An isoleucine offers a nonpolar foothold among the aspartates on one face of the target, a CHRD domain-containing protein from Sphingomonadaceae. An 85-residue minibinder lays its second helix across this face. All structures here are computed, and each effect on binding is a judgement of a predicted interface, not a measurement.

Target sequence: MKITPSILLGAIAAAGLSAPALAQESYSADLTGAAEVPGPGDPDGAGIATLDWDSEDEQLCYALSIDDIDPATAAHVHRGAAGEAGPPVITLDTPGADGGSDGCVEISSSLRRELRDNPGGFYVNVHNEPHPAGAVRGQLER

Starting binder: MSKEEAIKKAEELHEEFIENMEEQLNELNEAFLEFLEEISGLISAKTRRRAGGYFSVGVNFTENQGRIIAKARLRQLKEAIEASQ

Each variant makes one binder mutation in the best design so far.

## Variant 1

Problem: How does R75H, late in helix 2, compare with the starting design?

Solution: It ranks lower and is dropped. Histidine still touches the target's Glu56 but loses arginine's salt bridge, probably because it is shorter and mostly uncharged. Binder Ala72 also loses contact with that glutamate.

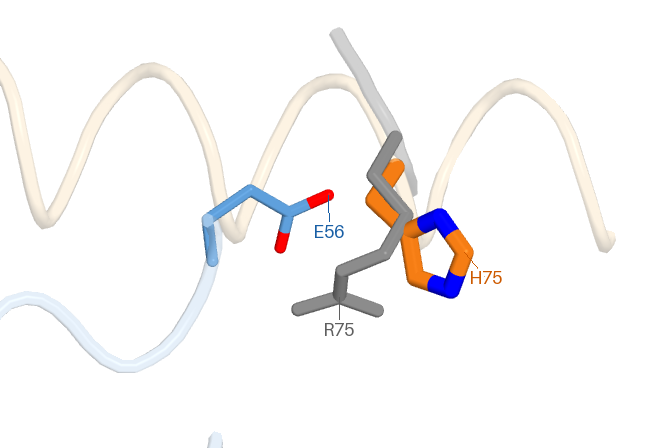
R75H beside target Glu56, with the old side chain gray, the new one orange and the target's residues blue. Throughout, dashed lines are the polar contacts of just the one model drawn; the description keeps to bonds found in a majority of the models.

## Variant 2

Problem: What does A72W do, one turn earlier?

Solution: The ranking hardly moves, so alanine stays. Tryptophan meets the target's Leu17 and Ser18 instead of Glu56, apparently an even trade.

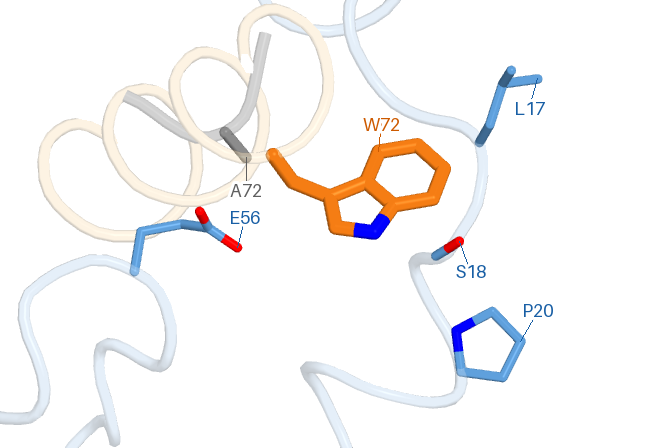
A72W with target Leu17, Ser18, Pro20 and Glu56.

## Variant 3

Problem: How does K71H in helix 2 fare?

Solution: It is a poorer predicted binder, and lysine remains. Lys71 forms salt bridges with the target's Asp54 and Asp57 and rests against Glu56. Removing a positive charge from this acidic cluster is a likely cost, though the variant cannot be placed reliably enough to read its contacts.

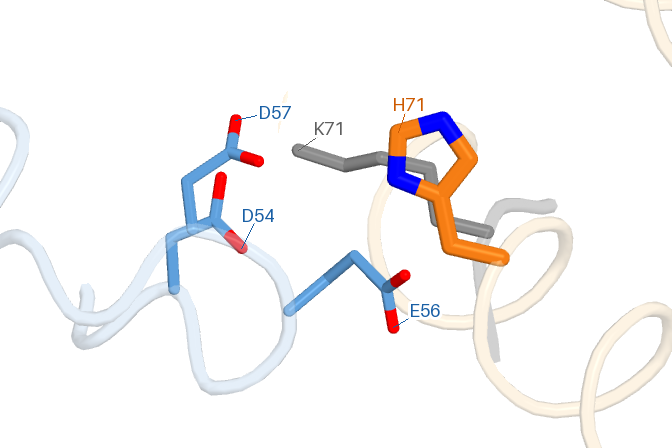
K71H with target Asp54, Glu56 and Asp57.

## Variant 4

Problem: What follows from V57M in helix 2?

Solution: The modelled interaction gets much weaker, so valine stays. Val57 nestles among Ile48, Thr50, Ala63 and Ser65 on the target's strands. Methionine may be too long for that space, but the variant's placement is too uncertain to confirm this.

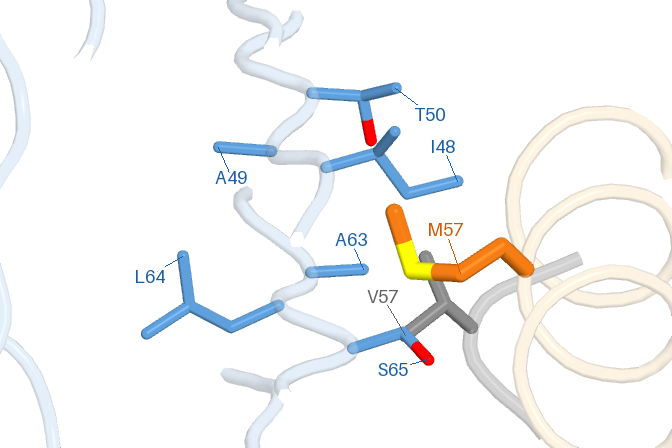
V57M with target Ile48, Thr50, Ala63 and Ser65.

## Variant 5

Problem: What is the effect of N60K in helix 2?

Solution: The variant ranks higher and becomes the best design so far. Lysine keeps asparagine's contact with the target's Ala63 and reaches Asp102, adding a salt bridge that probably explains the gain. Nearby, binder Val57 trades target Thr50 for Leu64.

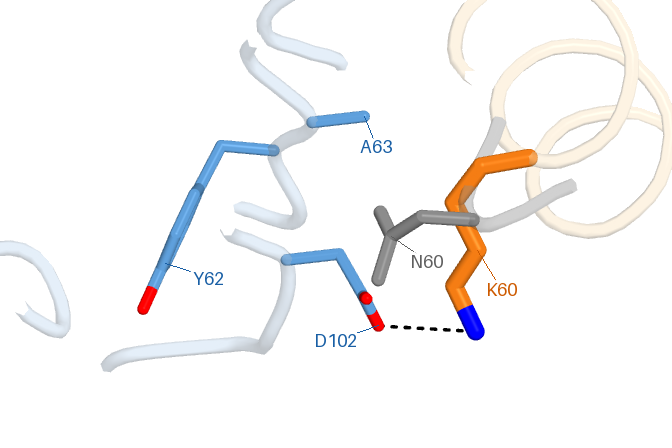
N60K with target Tyr62, Ala63 and Asp102.

## Variant 6

Problem: With N60K carried forward, what does N20E in helix 1 do?

Solution: Predicted binding is about the same, and the mutation is set aside. Asn20 only grazes the target's Leu9, and glutamate finds no lasting partner. The binder shifts, bringing its Gln65 against target Leu22 without evident benefit.

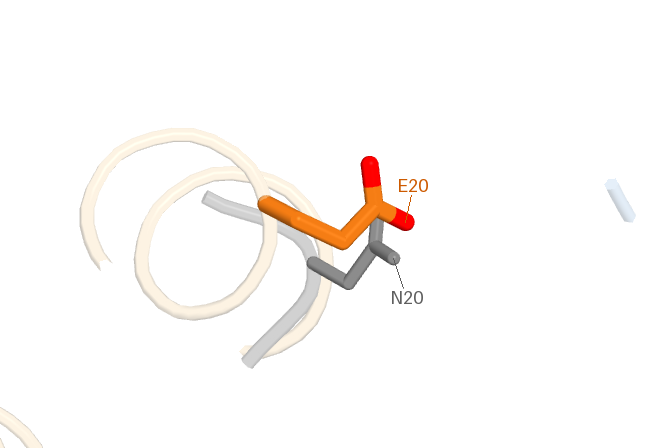
N20E, with no target residue near enough to draw.

## Variant 7

Problem: Where does I68Y, in helix 2, rank?

Solution: It is roughly level with the best design so far, which keeps isoleucine. Ile68 touches the target's Leu22 and Asp54, whereas tyrosine lies against Asp52, Asp54 and Cys61. Binder Gln65 loses its hydrogen bond to target Asp52, perhaps offsetting the ring's new contacts.

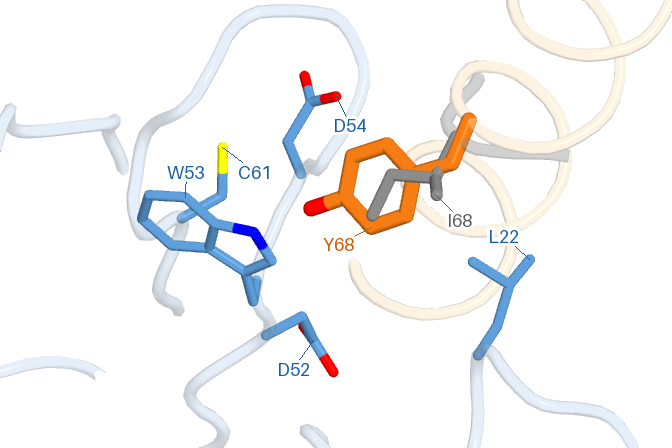
I68Y with target Leu22, Asp52, Asp54 and Cys61.

## Variant 8

Problem: What happens with K60D in helix 2?

Solution: This is a far poorer predicted binder, so lysine is retained. Aspartate still touches the target's Ala63, but the salt bridge to Asp102 gives way to two negative charges close together. Together with N60K, this suggests that charge matching governs the position.

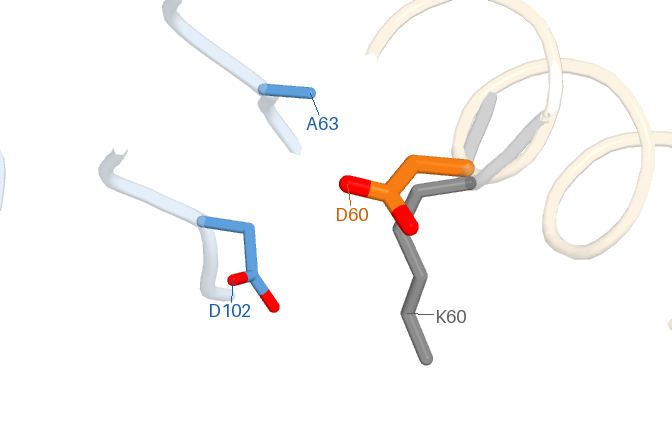
K60D near target Ala63 and Asp102, with the old binder laid onto the new pose.

## Variant 9

Problem: How does F61K, next along the helix, fare?

Solution: The modelled interaction gets much stronger, making this the best design so far. Phenylalanine rests on the target's Thr50 and Asp52, offering a nonpolar ring to a carboxylate. Lysine keeps the threonine contact and forms a salt bridge with the aspartate, so it likely supplies both packing and a matching charge.

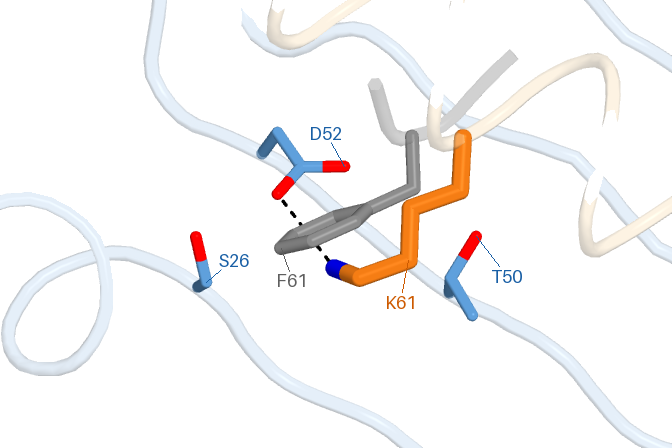
F61K with target Ser26, Thr50 and Asp52.

## Variant 10

Problem: With N60K+F61K carried forward, what does I68R in helix 2 do?

Solution: It ranks lower and is discarded. Arginine touches the target's Asp54, as isoleucine does, without forming a salt bridge. The binder shifts: its Val57 regains target Thr50, but its Lys71 loses the bridge to target Asp54, and its Tyr54 and Arg75 lose some packing. The added charge may disturb an existing pairing.

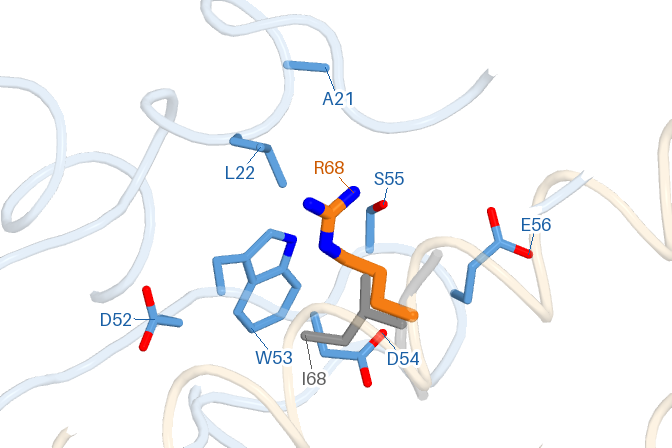
I68R with target Leu22, Asp52, Asp54 and Glu56.

## Variant 11

Problem: How does N20E in helix 1 behave alongside N60K+F61K?

Solution: The ranking is essentially unchanged, and asparagine stays. Neither side chain holds a consistent contact with the target, which probably leaves the new charge little to act on.

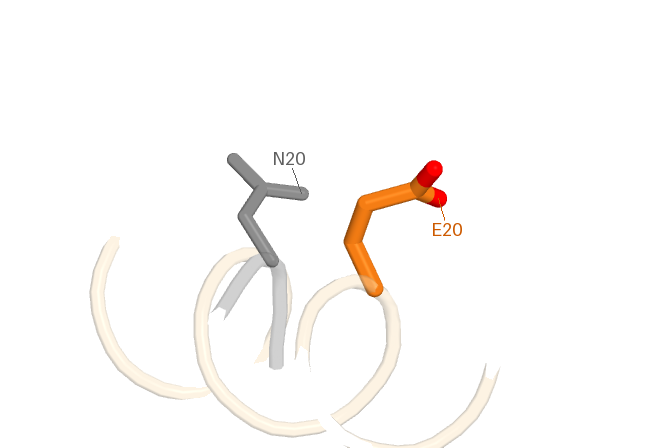
N20E, with no target residue within drawing range.

## Variant 12

Problem: What comes of G53L in helix 2?

Solution: The modelled interaction weakens, so glycine remains. Gly53 just brushes the target's Ser65, while leucine sits against Ser65 and Asp67. Binder Gln65 gains target Asp52, but binder Val57 loses target Ala63 and Leu64, and binder Tyr54 loses target Gly47. The added bulk may prop the helix away from the strands.

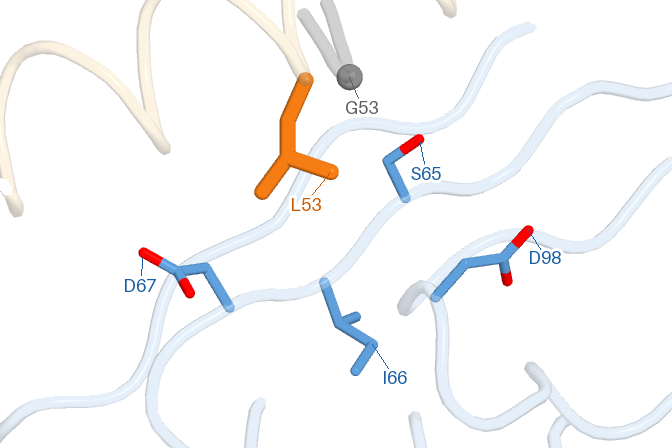
G53L with target Ser65, Ile66, Asp67 and Asp98.

## Variant 13

Problem: How does V57I in helix 2 compare?

Solution: It is a poorer predicted binder and is not kept. Isoleucine meets the same target residues as valine: Ile48, Ala63, Leu64 and Ser65. Binder Tyr54 loses target Gly47, while binder Gln65 gains target Asp52. These contacts do not clearly explain the drop, though limited room would fit both this result and V57M.

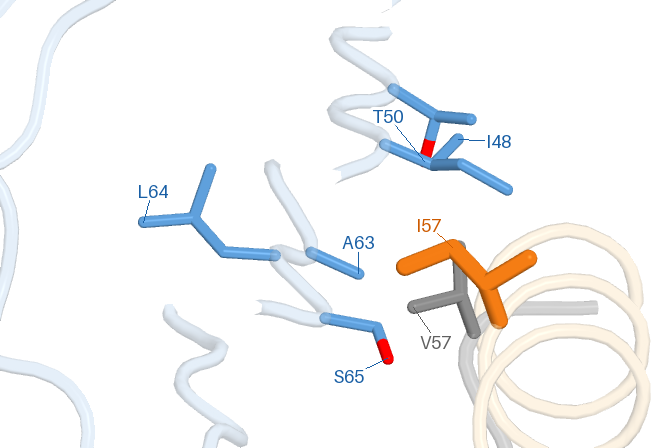
V57I with target Ile48, Thr50, Ala63, Leu64 and Ser65.

## Variant 14

Problem: What does G53Q in helix 2 do?

Solution: The design ranks lower, leaving glycine in place. Glutamine hydrogen-bonds to the target's Ser65, including its backbone, but the binder moves. Contacts form with target Thr50 and Leu22, while packing against Asp67, Gly47 and Ala63 by binder Arg50, Tyr54 and Val57, respectively, is lost. As with leucine, fitting a side chain here seems to cost its neighbours.

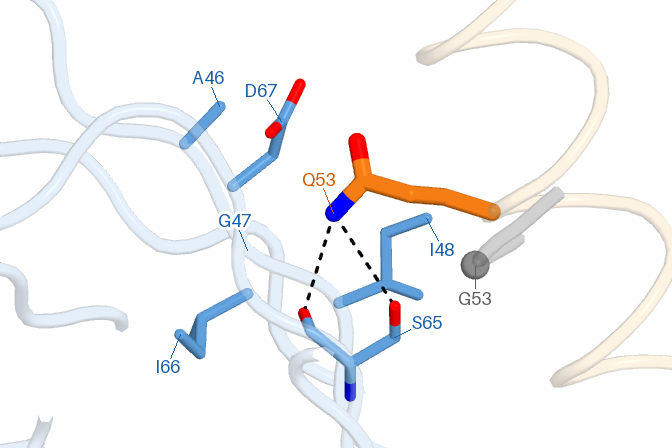
G53Q with target Gly47, Ile48, Ser65 and Asp67.

## Variant 15

Problem: What is the effect of A70S in helix 2?

Solution: The modelled interaction holds about steady, and alanine stays. Neither residue engages the target consistently. Binder Lys71 loses its packing against target Asp57 but keeps the salt bridge.

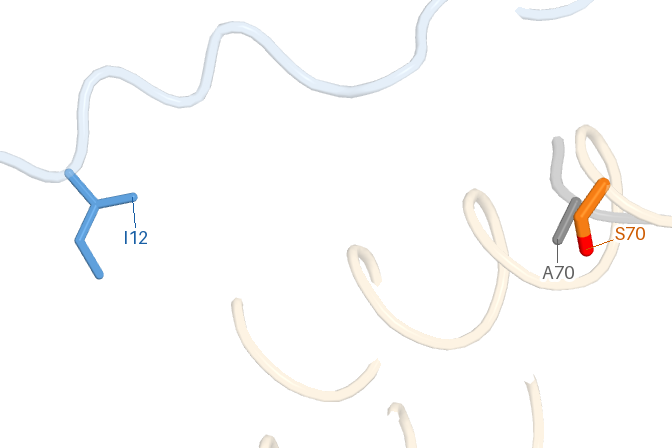
A70S with target Ile12.

## Variant 16

Problem: Where does R73Q, late in helix 2, rank?

Solution: It comes out about even and is not adopted. Arg73 has no regular target partner, and glutamine merely skims the target's Ile12 and Leu17. Unlike R75H, this mutation removes a charge without breaking a salt bridge.

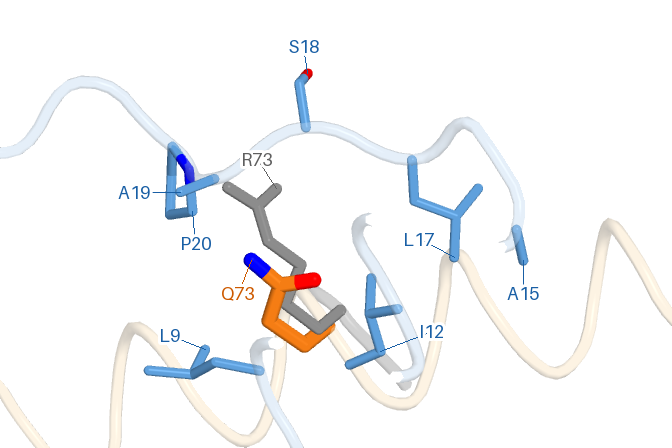
R73Q with target Ile12, Leu17 and neighbouring residues.

## Variant 17

Problem: What follows from I69Q in helix 2?

Solution: Predicted binding changes little, so isoleucine remains. Ile69 contacts the target's Gly16 and Leu22, and glutamine keeps only the leucine. A fully nonpolar side chain appears unnecessary here.

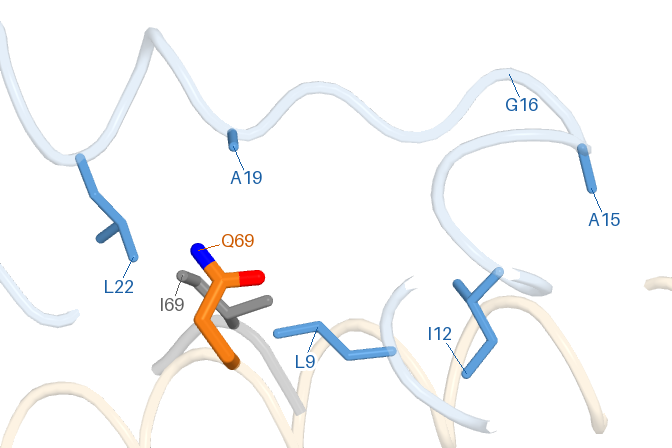
I69Q with target Ile12, Gly16 and Leu22.

## Variant 18

Problem: How does I68K in helix 2 fare?

Solution: It ranks far lower and is dropped. Like isoleucine, lysine touches the target's Asp54 without a salt bridge. The binder shifts, its Lys71 loses the bridge to that aspartate, and its Tyr54 and Asn64 leave target Gly47 and Cys61, respectively. Since tyrosine is tolerated and arginine is not, positive charge seems a likelier cause than size.

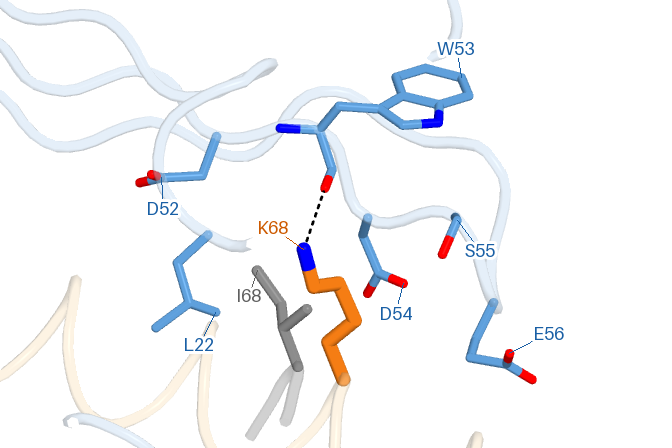
I68K with target Leu22, Asp52, Asp54 and Glu56.

## Variant 19

Problem: What does K46E do, early in helix 2?

Solution: The modelled interaction gets weaker, and lysine stays. Lys46 lies at the fringe of the target's Asp67 and Asp68. Glutamate brings a negative charge close to the latter, suggesting repulsion even where direct contact is slight. Binder Tyr54 also loses target Gly47.

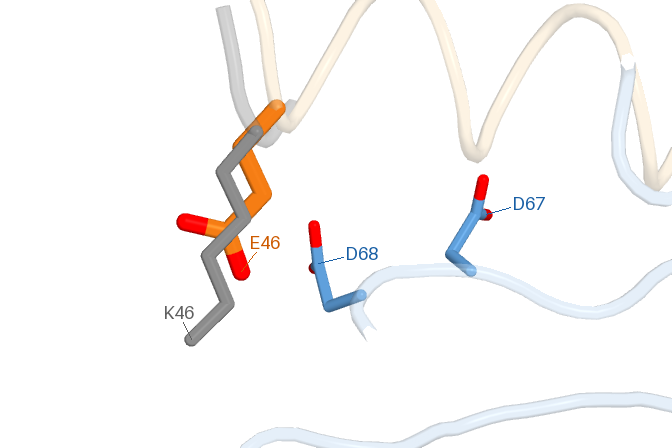
K46E with target Asp67 and Asp68.

## The resulting design

The overall best is N60K+F61K, a far better predicted binder than the starting design, with a confidently modelled interface.

Final binder: MSKEEAIKKAEELHEEFIENMEEQLNELNEAFLEFLEEISGLISAKTRRRAGGYFSVGVKKTENQGRIIAKARLRQLKEAIEASQ

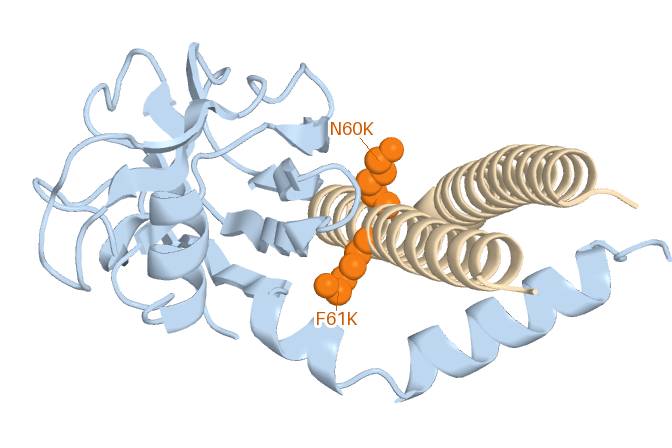
The whole final complex, with the target pale blue, the binder pale orange and the N60K+F61K side chains as orange spheres.

## What this target wants

The predictions favor a helix whose long, positive side chains each meet an acidic partner on the target. Binder Arg49 and Arg50 pair with target Asp67 and Asp68, Lys60 with Asp102, Lys61 with Asp52, Lys71 with Asp54 and Asp57, and Arg75 with Glu56.

Between these charges, they favor a close fit against the strands: glycine at binder position 53 and a compact valine at 57, which joins binder Tyr54 on target Ile48. Binder position 68 suits an uncharged residue such as isoleucine or tyrosine, while 20, 69, 70, 72 and 73 tolerate the mutations tried.

The changes to avoid in the binder, by these predictions, are negative charge at 46 or 60, histidine at 71 or 75, added bulk at 53 or 57, and positive charge at 68. Even on this acidic surface, an extra positive charge appears to help only where it makes a salt bridge without displacing another.